# Editing a minibinder against a mycobacterial flavin reductase-like protein

Target, a flavin reductase-like domain-containing protein from Mycobacteriaceae: MTAASSEAEVLDMIPIAAAVITSGTAAEPAGFTGSVWGEPRNPGWLAVPVSAESSTLPIAEATGRVGVNVLGAHGRPLVAAFTKRVERSAQRFCGVEWTFRDGVPVLNDGIAWFACALDAVVPFGTYRMMMCRIEHSEIRSRHSPLVWVNGRGVPAGEPTTEALR

Starting binder, 77 residues: SPDDTSMGVAVRLMREAGARGDDDQAQALAIVALIVSRYEEFKYLTADQVRRLADAYLAGGRRPLTLDEIRAILRRE

Predicted complex (target, then binder):
């Protein structure tokens, strides 16, 4: 019998951006660790996959607001905080520095953030795809983003300055 | 404006399909929007064009459309 890589093992080889997706209100924030897709050549939109069982999804549907917080090289503690099991999503924010801006929680320690309107939610197997219209965004620092690959968060490499014209 | 791009058109159609419970159409629209958003030549498709691509995707058993298939579908009307 030949041992072949499982589909899950192969999928783990795909590097993905590490982000914290937020919603809720200033009094009752919500959030989870996830990822995001955006196309710079067609700006204005983000696509955010979320588990159909996510406690943040119904909150985002109720508020109509989604925050996307891009994590930098020192973001592993935020990944941990927004992955842990809790009774209420607001508990994930304990010990985390954040402010409520433009209708979403924004994490102070991220390298960039987006505040979005939630315009559509599309079923995709056991996941949903949140189609988010960008209303505001800001780069907070130019540190390397955190990338998730092979079950680990690693910083992305430094951009090369050679022959990038 | 982002609302006038193929992605913006498709998101509006996804919302409409979701409102009537047509999950297959909403998913097809999302897949088509992600594919076409990468190409300048498909940046400003009309709603009818986006719907035709989503319909073709579903009719083909959800196989990915090639660029030539997309161009052919867009030329039919």
């Amino acid at each position: 019998m030949t041992a072949a890589s499982s589909e899950a093992e192969v999928l783990d080889m795909i590097p993905i951006a590490a982000a914290v997706i937020t919603s809720g209100t200033a009094a009752e924030p919500a959030g989870f660790t996830g990822s995001v897709w955006g196309e710079p050549r067609n700006p204005g939109w983000l696509a955010v996959p979320v588990s159909a069982e996510s406690s943040t999804l119904p909150i985002a549907e109720a508020t109509g607001r989604v925050g996307v917080n891009v994590l930098g090289a020192h973001g592993r503690p935020l990944v941990a905080a927004f992955t842990k099991r809790v009774e209420r999503s607001a508990q994930r924010f304990c010990g985390v520095e954040w402010t409520f801006r433009d209708g979403v929680p924004v994490l102070n320690d991220g390298i960039a953030w987006f505040a979005c309107a939630l315009d559509a939610v599309v079923p995709f197997g056991t996941y949903r795809m949140m189609m988010c219209r960008i209303e505001h965004s800001e780069i907070r620092s130019r540190h390397s983003p955190l990338v998730w690959v092979n079950g680990r968060g690693v910083p992305a490499g430094e951009p090369t300055t050679e022959a990038l014209r | 404006s982002p609302d006038d791009t193929s992605m913006g058109v498709a998101v509006r159609l996804m919302r409409e399909a979701g409102a009537r419970g047509d999950d297959d159409q909403a998913q097809a629209l999302a897949i088509v929007a992600l594919i076409v958003s990468r190409y300048e030549e498909f940046k400003y498709l009309t709603a009818d064009q986006v719907r035709r691509l989503a319909d073709a995707y579903l009719a083909g058993g959800r196989r990915p459309l090639t660029l030539d298939e997309i161009r052919a579908i867009l030329r039919r009307e």

The site is a largely hydrophobic stretch of target strands carrying Trp45, Asp119 through Phe124, Met129, Met131 and Arg133, bordered by loops holding Trp37, Glu39, Arg41 and Asn42. The binder covers it with its N-terminal loop and first two helices.

Nothing here is measured: the structures are predicted, and each effect comes from comparing their computed interface scores. Edits are always in the binder, and the parent is the best design so far.

## 1. P2Q, M7L and M14F

This variant is inferior by the score. In the parent, Pro2 touches target Gly44, while on helix 1 Met7 lies against target Trp37, Trp45 and Met131, and Met14 against Val122. The variant has no reliable pose. Branched leucine and rigid phenylalanine may fit less easily than flexible methionine, but no edit is isolated.

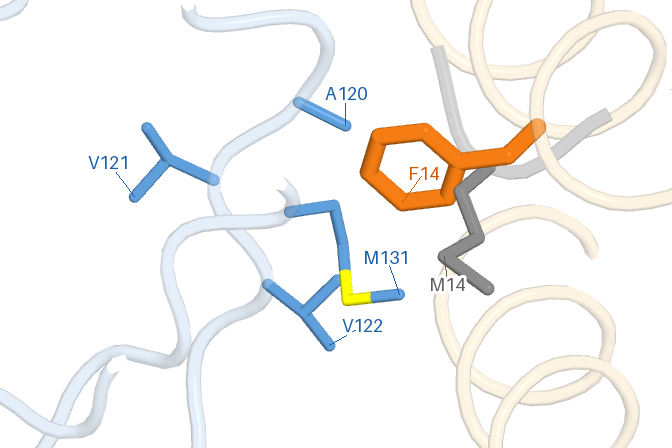
M14F near target Ala120, Val122 and Met131, with the old side chain gray, the new one orange and target residues blue. These views use one predicted model apiece and draw its polar contacts as dashes; only those that persist from model to model count as bonds in the text.

## 2. D23E, A26V and S37L

The modelled interaction gets weaker. All three edits enlarge helix 2 side chains: Asp23 rests on target Pro123, Ala26 grazes Val122, and Ser37 brushes Trp37, Glu39 and Asn42. Crowding is possible, but there is no dependable pose to check.

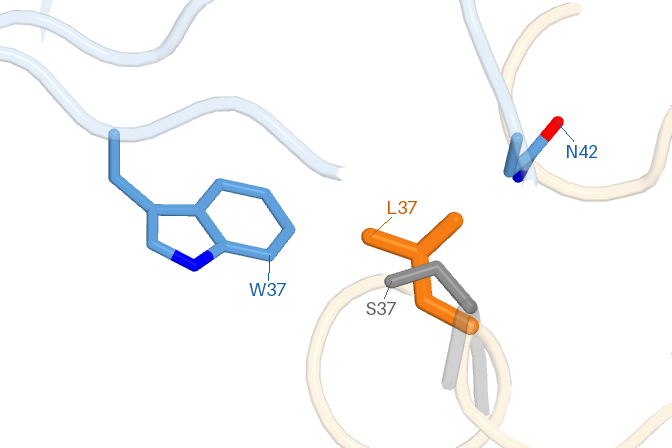
S37L beside target Trp37 and Asn42.

## 3. D3E and L34M

Together these are predicted to strengthen binding. Methionine keeps leucine's contact with target Trp37 and may mould better to the ring. In the N-terminal loop, Glu3 only packs against target Arg133, where Asp3 makes a salt bridge. Binder Pro2 also gains target Trp45, and binder Arg38 no longer sits close to the like-charged Arg41. Both edits carry forward, sharing the credit.

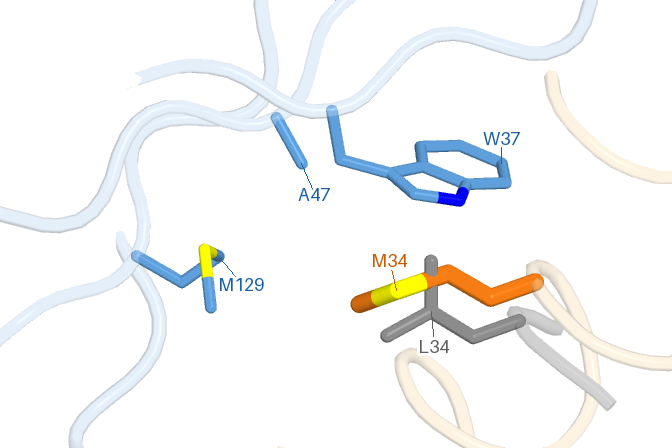
L34M with target Trp37, Ala47 and Met129.

## 4. A26Q, A30V and E40R

The result is superior by the score. Gln26 leans on target Val122, which alanine hardly reaches, and Val30 brings more hydrocarbon to the existing contacts with Val122 and Phe124. Position 40, in a loop, has no lasting contact either way. Fuller coverage of the strand plausibly outweighs binder Arg38 returning near target Arg41. This becomes the parent.

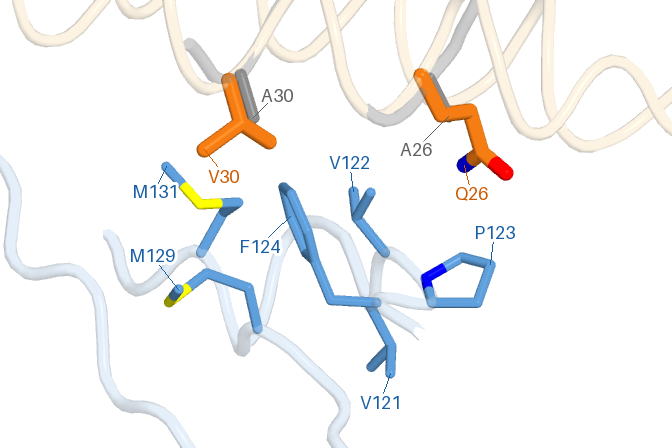
A30V and A26Q along target Val122, Pro123 and Phe124.

## 5. L67V, L74V and E77S

Here the modelled interaction gets stronger. Positions 67 and 74 in helix 4, and 77 at the tail, have no persistent target contact before or after, so contacts don't explain the gain. All three edits stay.

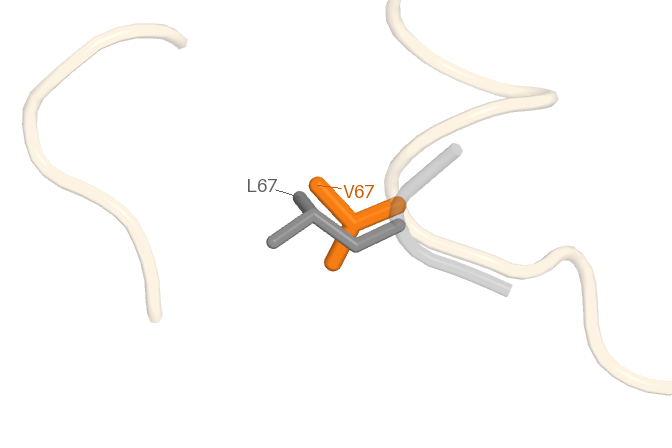
L67V, with no target residue near enough to draw.

## 6. Q27D, I31N and R40M

This set is predicted to weaken binding greatly. The parent's Gln27 hydrogen-bonds to the backbone of target Pro123 and lies against Phe124. Ile31 just reaches that ring, and Arg40 grazes target Arg41. No trustworthy pose remains. Aspartate is shorter than glutamine and cannot donate a hydrogen bond, making Q27D a reasonable suspect.

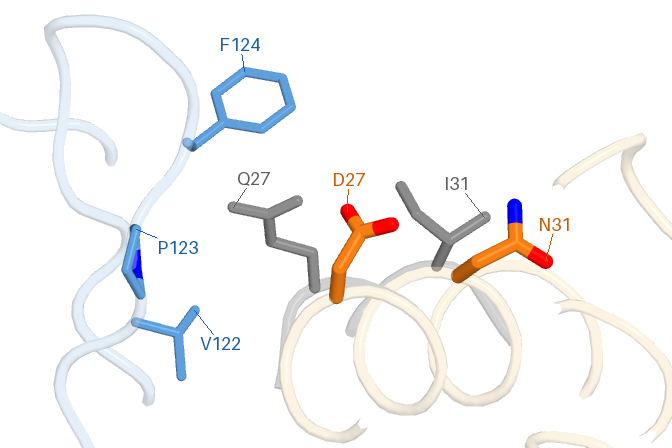
Q27D and I31N near target Pro123 and Phe124.

## 7. G8M, M34Y and R38H

By the score, this variant is far inferior. Gly8 sits at the edge of target Trp45, Met34 on Trp37, and Arg38 near Arg41. Added bulk beside both tryptophans could obstruct docking, though the pose is too uncertain to tell. Removing the like-charge pairing does not rescue the combination.

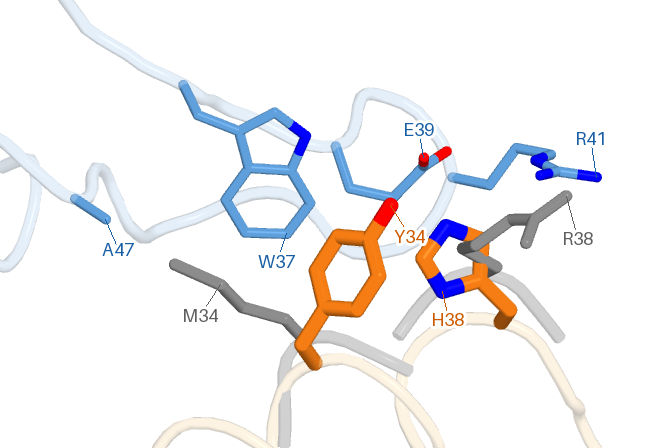
R38H and M34Y with target Trp37, Glu39 and Arg41.

## 8. E3D, V11T and R38A

The modelled interaction gets much weaker, with no convincing pose. E3D restores the starting residue by target Arg133, and R38A removes the charge near Arg41. Val11 nestles among target Trp45, Asp119 and Met131, where threonine's hydroxyl may be costly to bury. Any of the three could be responsible.

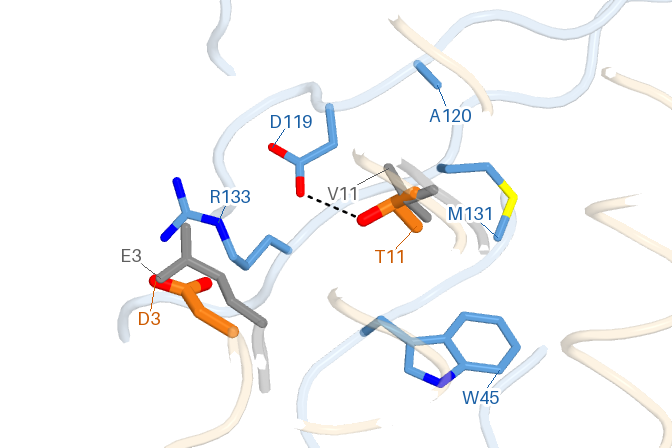
V11T and E3D near target Trp45, Asp119, Met131 and Arg133.

## 9. D23V

This single edit is predicted to strengthen binding. Both residues rest on target Pro123, so the partner is unchanged. Proline's nonpolar ring offers a carboxylate nothing to pair with, and valine probably suits it better. Val23 joins the parent.

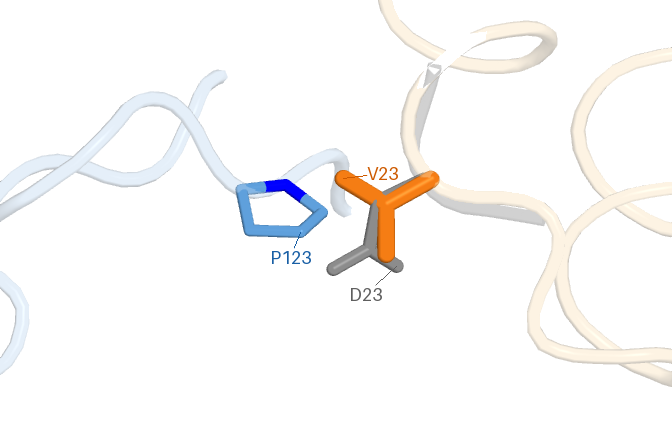
D23V against target Pro123.

## 10. V11L, Q26A and R38P

Predicted binding weakens sharply, and the binder has no well-defined placement. Leucine may overfill Val11's niche by target Trp45 and Met131, while alanine shortens the reach to Val122. Arg38 only skims the target's Glu39 to Asn42 loop, but proline could distort helix 2. These effects cannot be separated.

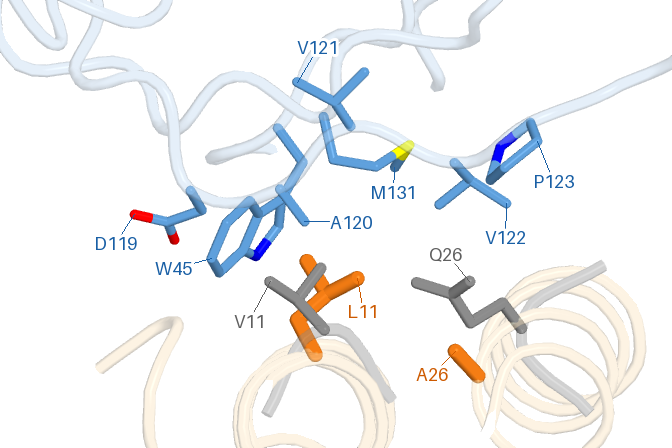
V11L and Q26A with target Trp45, Asp119, Val122 and Met131.

## 11. T5Y, V23W and Q27Y

The variant is markedly inferior by the score. Large aromatics replace Thr5 at the fringe of target Trp45, Val23 on Pro123, and the hydrogen-bonding Gln27. They may be too big for these spots, but no credible pose shows it.

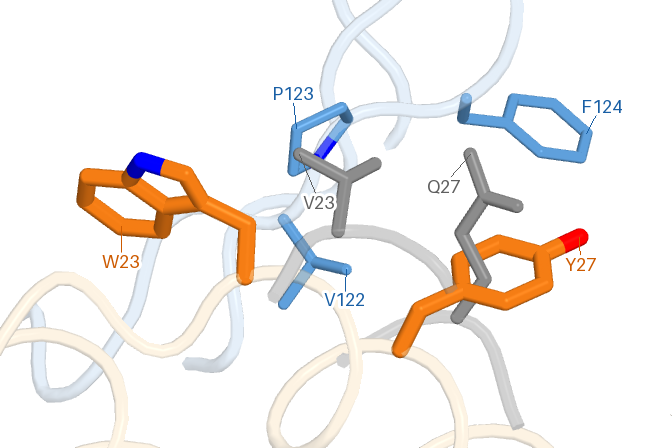
Q27Y and V23W by target Val122, Pro123 and Phe124.

## 12. Q27K

With this edit alone, the modelled interaction gets far weaker. Lysine still lies against target Phe124 but loses the hydrogen bond to the Pro123 backbone, and binder Met14 loses target Ala120. Glutamine's neutral amide apparently anchors this strand, which also fits variants 6 and 11.

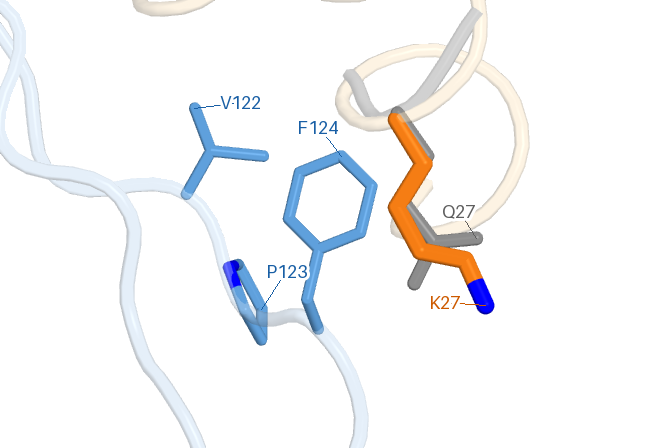
Q27K beside target Pro123 and Phe124.

## 13. V30A, R40P and V67L

These edits are predicted to weaken binding substantially. Ala30 still touches target Val122 and Phe124, with less side chain. Pro40 loses arginine's faint contact with target Arg41, and position 67 stays off the interface. Binder Gln26 gains a hydrogen bond to the Val121 backbone, but Ser37 trades target Trp37 for Asn42, and Lys43 leaves Asn42. Thinner packing or a stiffened loop could be the cause.

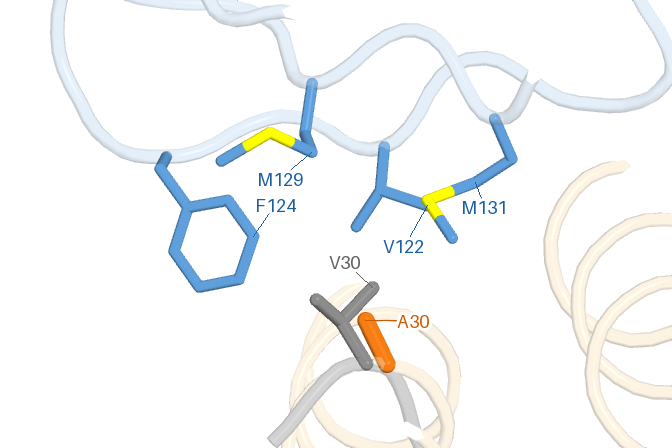
V30A among target Val122, Phe124, Met129 and Met131.

## 14. P2A

The score is essentially unchanged. Like proline, alanine touches target Gly44, Trp45 and Arg133 and keeps a backbone hydrogen bond to Trp45, so the ring seems dispensable. The parent retains Pro2.

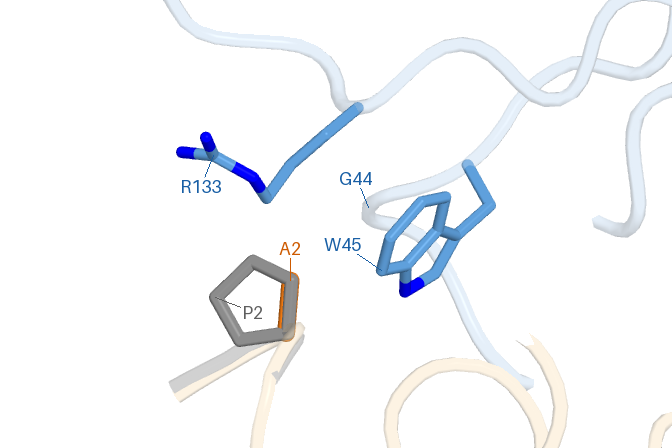
P2A with target Gly44, Trp45 and Arg133.

## 15. P2E, V30F and R38K

This combination is far inferior by the score. Glu2 keeps only target Gly44, losing Arg133 and Trp45, hydrogen bond included. Phe30 leaves Val122 and reaches Met129 and Met131 alongside Phe124, while binder Met7 and Met14 both lose Met131, suggesting the ring displaces them. Lys38 merely grazes target Arg41, and Ser37 again leaves Trp37. New contacts, including a salt bridge from binder Glu3 to Arg133, don't compensate.

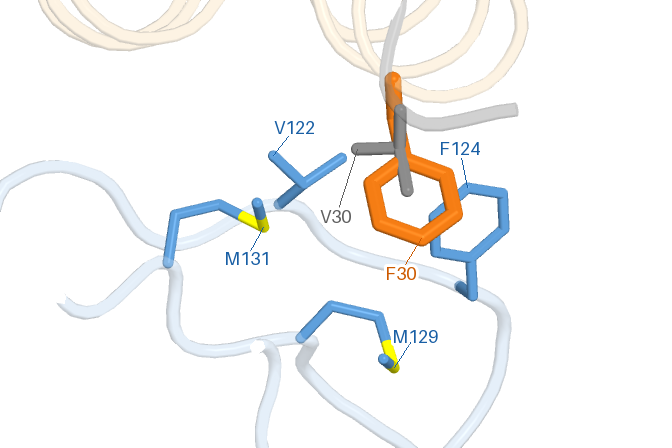
V30F among target Val122, Phe124, Met129 and Met131.

## 16. V50L

Predicted binding stays about level. Neither residue at this helix 3 position holds a target contact, and binder Met14 losing target Ala120 has no evident cost. Val50 stays.

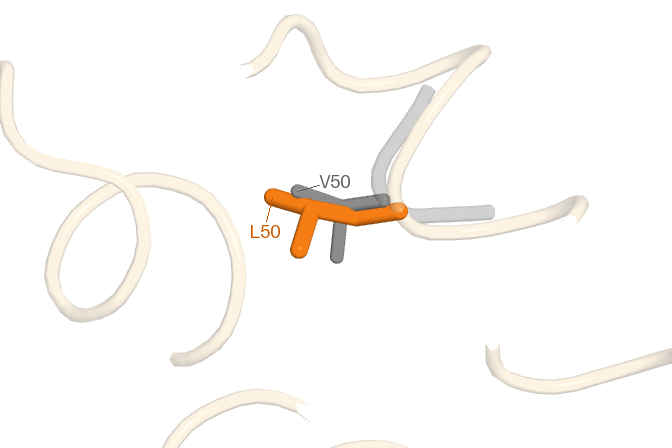
V50L, with no target residue within drawing range.

## 17. G8H and R15E

The modelled interaction gets considerably weaker. His8 settles on target Trp45, which glycine scarcely touches, but binder Pro2 loses Gly44 and Trp45, including the backbone hydrogen bond. Histidine may be crowding out the N-terminus. R15E also swaps a positive charge for a negative one near target Asp119, so the blame is unresolved.

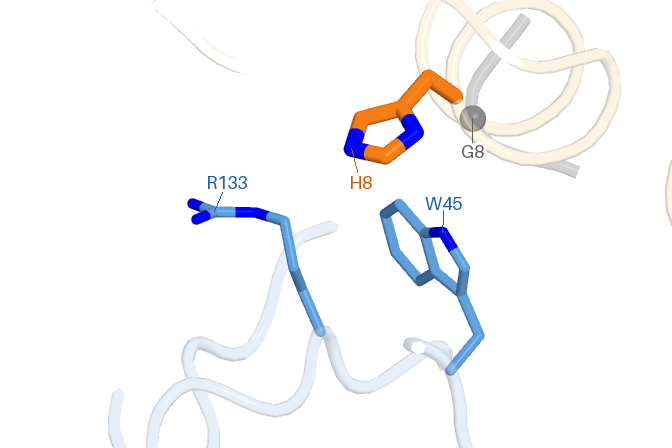
G8H near target Trp45 and Arg133.

## What the target wants

The best design is variant 9, far superior to the start by the score and with a confidently predicted interface. It carries D3E, D23V, A26Q, A30V, L34M, E40R, L67V, L74V and E77S.

Final sequence: SPEDTSMGVAVRLMREAGARGDVDQQQALVIVAMIVSRYREFKYLTADQVRRLADAYLAGGRRPLTVDEIRAIVRRS

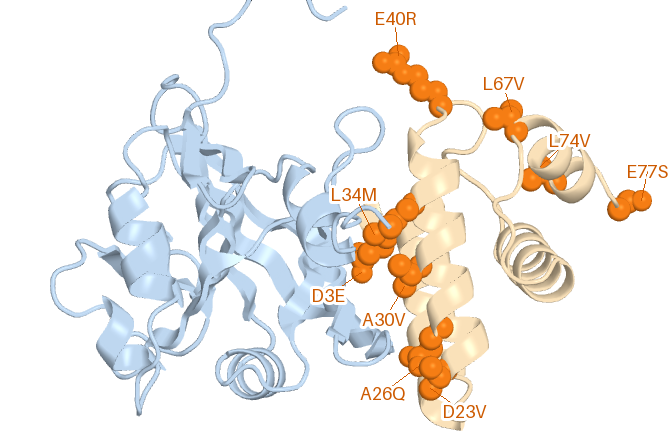
The final complex, with the target pale blue, the binder pale orange and changed side chains as orange spheres.

The predictions favor modest nonpolar side chains across the strands. Binder Met7, Val11 and Met14 cover the target patch around Trp45, Met131 and Val122. Val23 meets Pro123, Gln26 and Val30 flank Val122, and Met34 and Ser37 lie on Trp37. Single edits give the clearest evidence: valine over aspartate at 23, and glutamine over lysine at 27, where it bonds to the target backbone. Proline or alanine at position 2 preserves another backbone hydrogen bond, to Trp45.

The predictions disfavor aromatics at 8, 23, 27, 30 and 34, glutamate at 2 or 15, proline at 38 or 40, and threonine or leucine at 11. Those warnings all come from combined edits and remain tentative. A salt bridge to target Arg133 appears optional, and does not make up for disturbed packing and lost backbone contacts.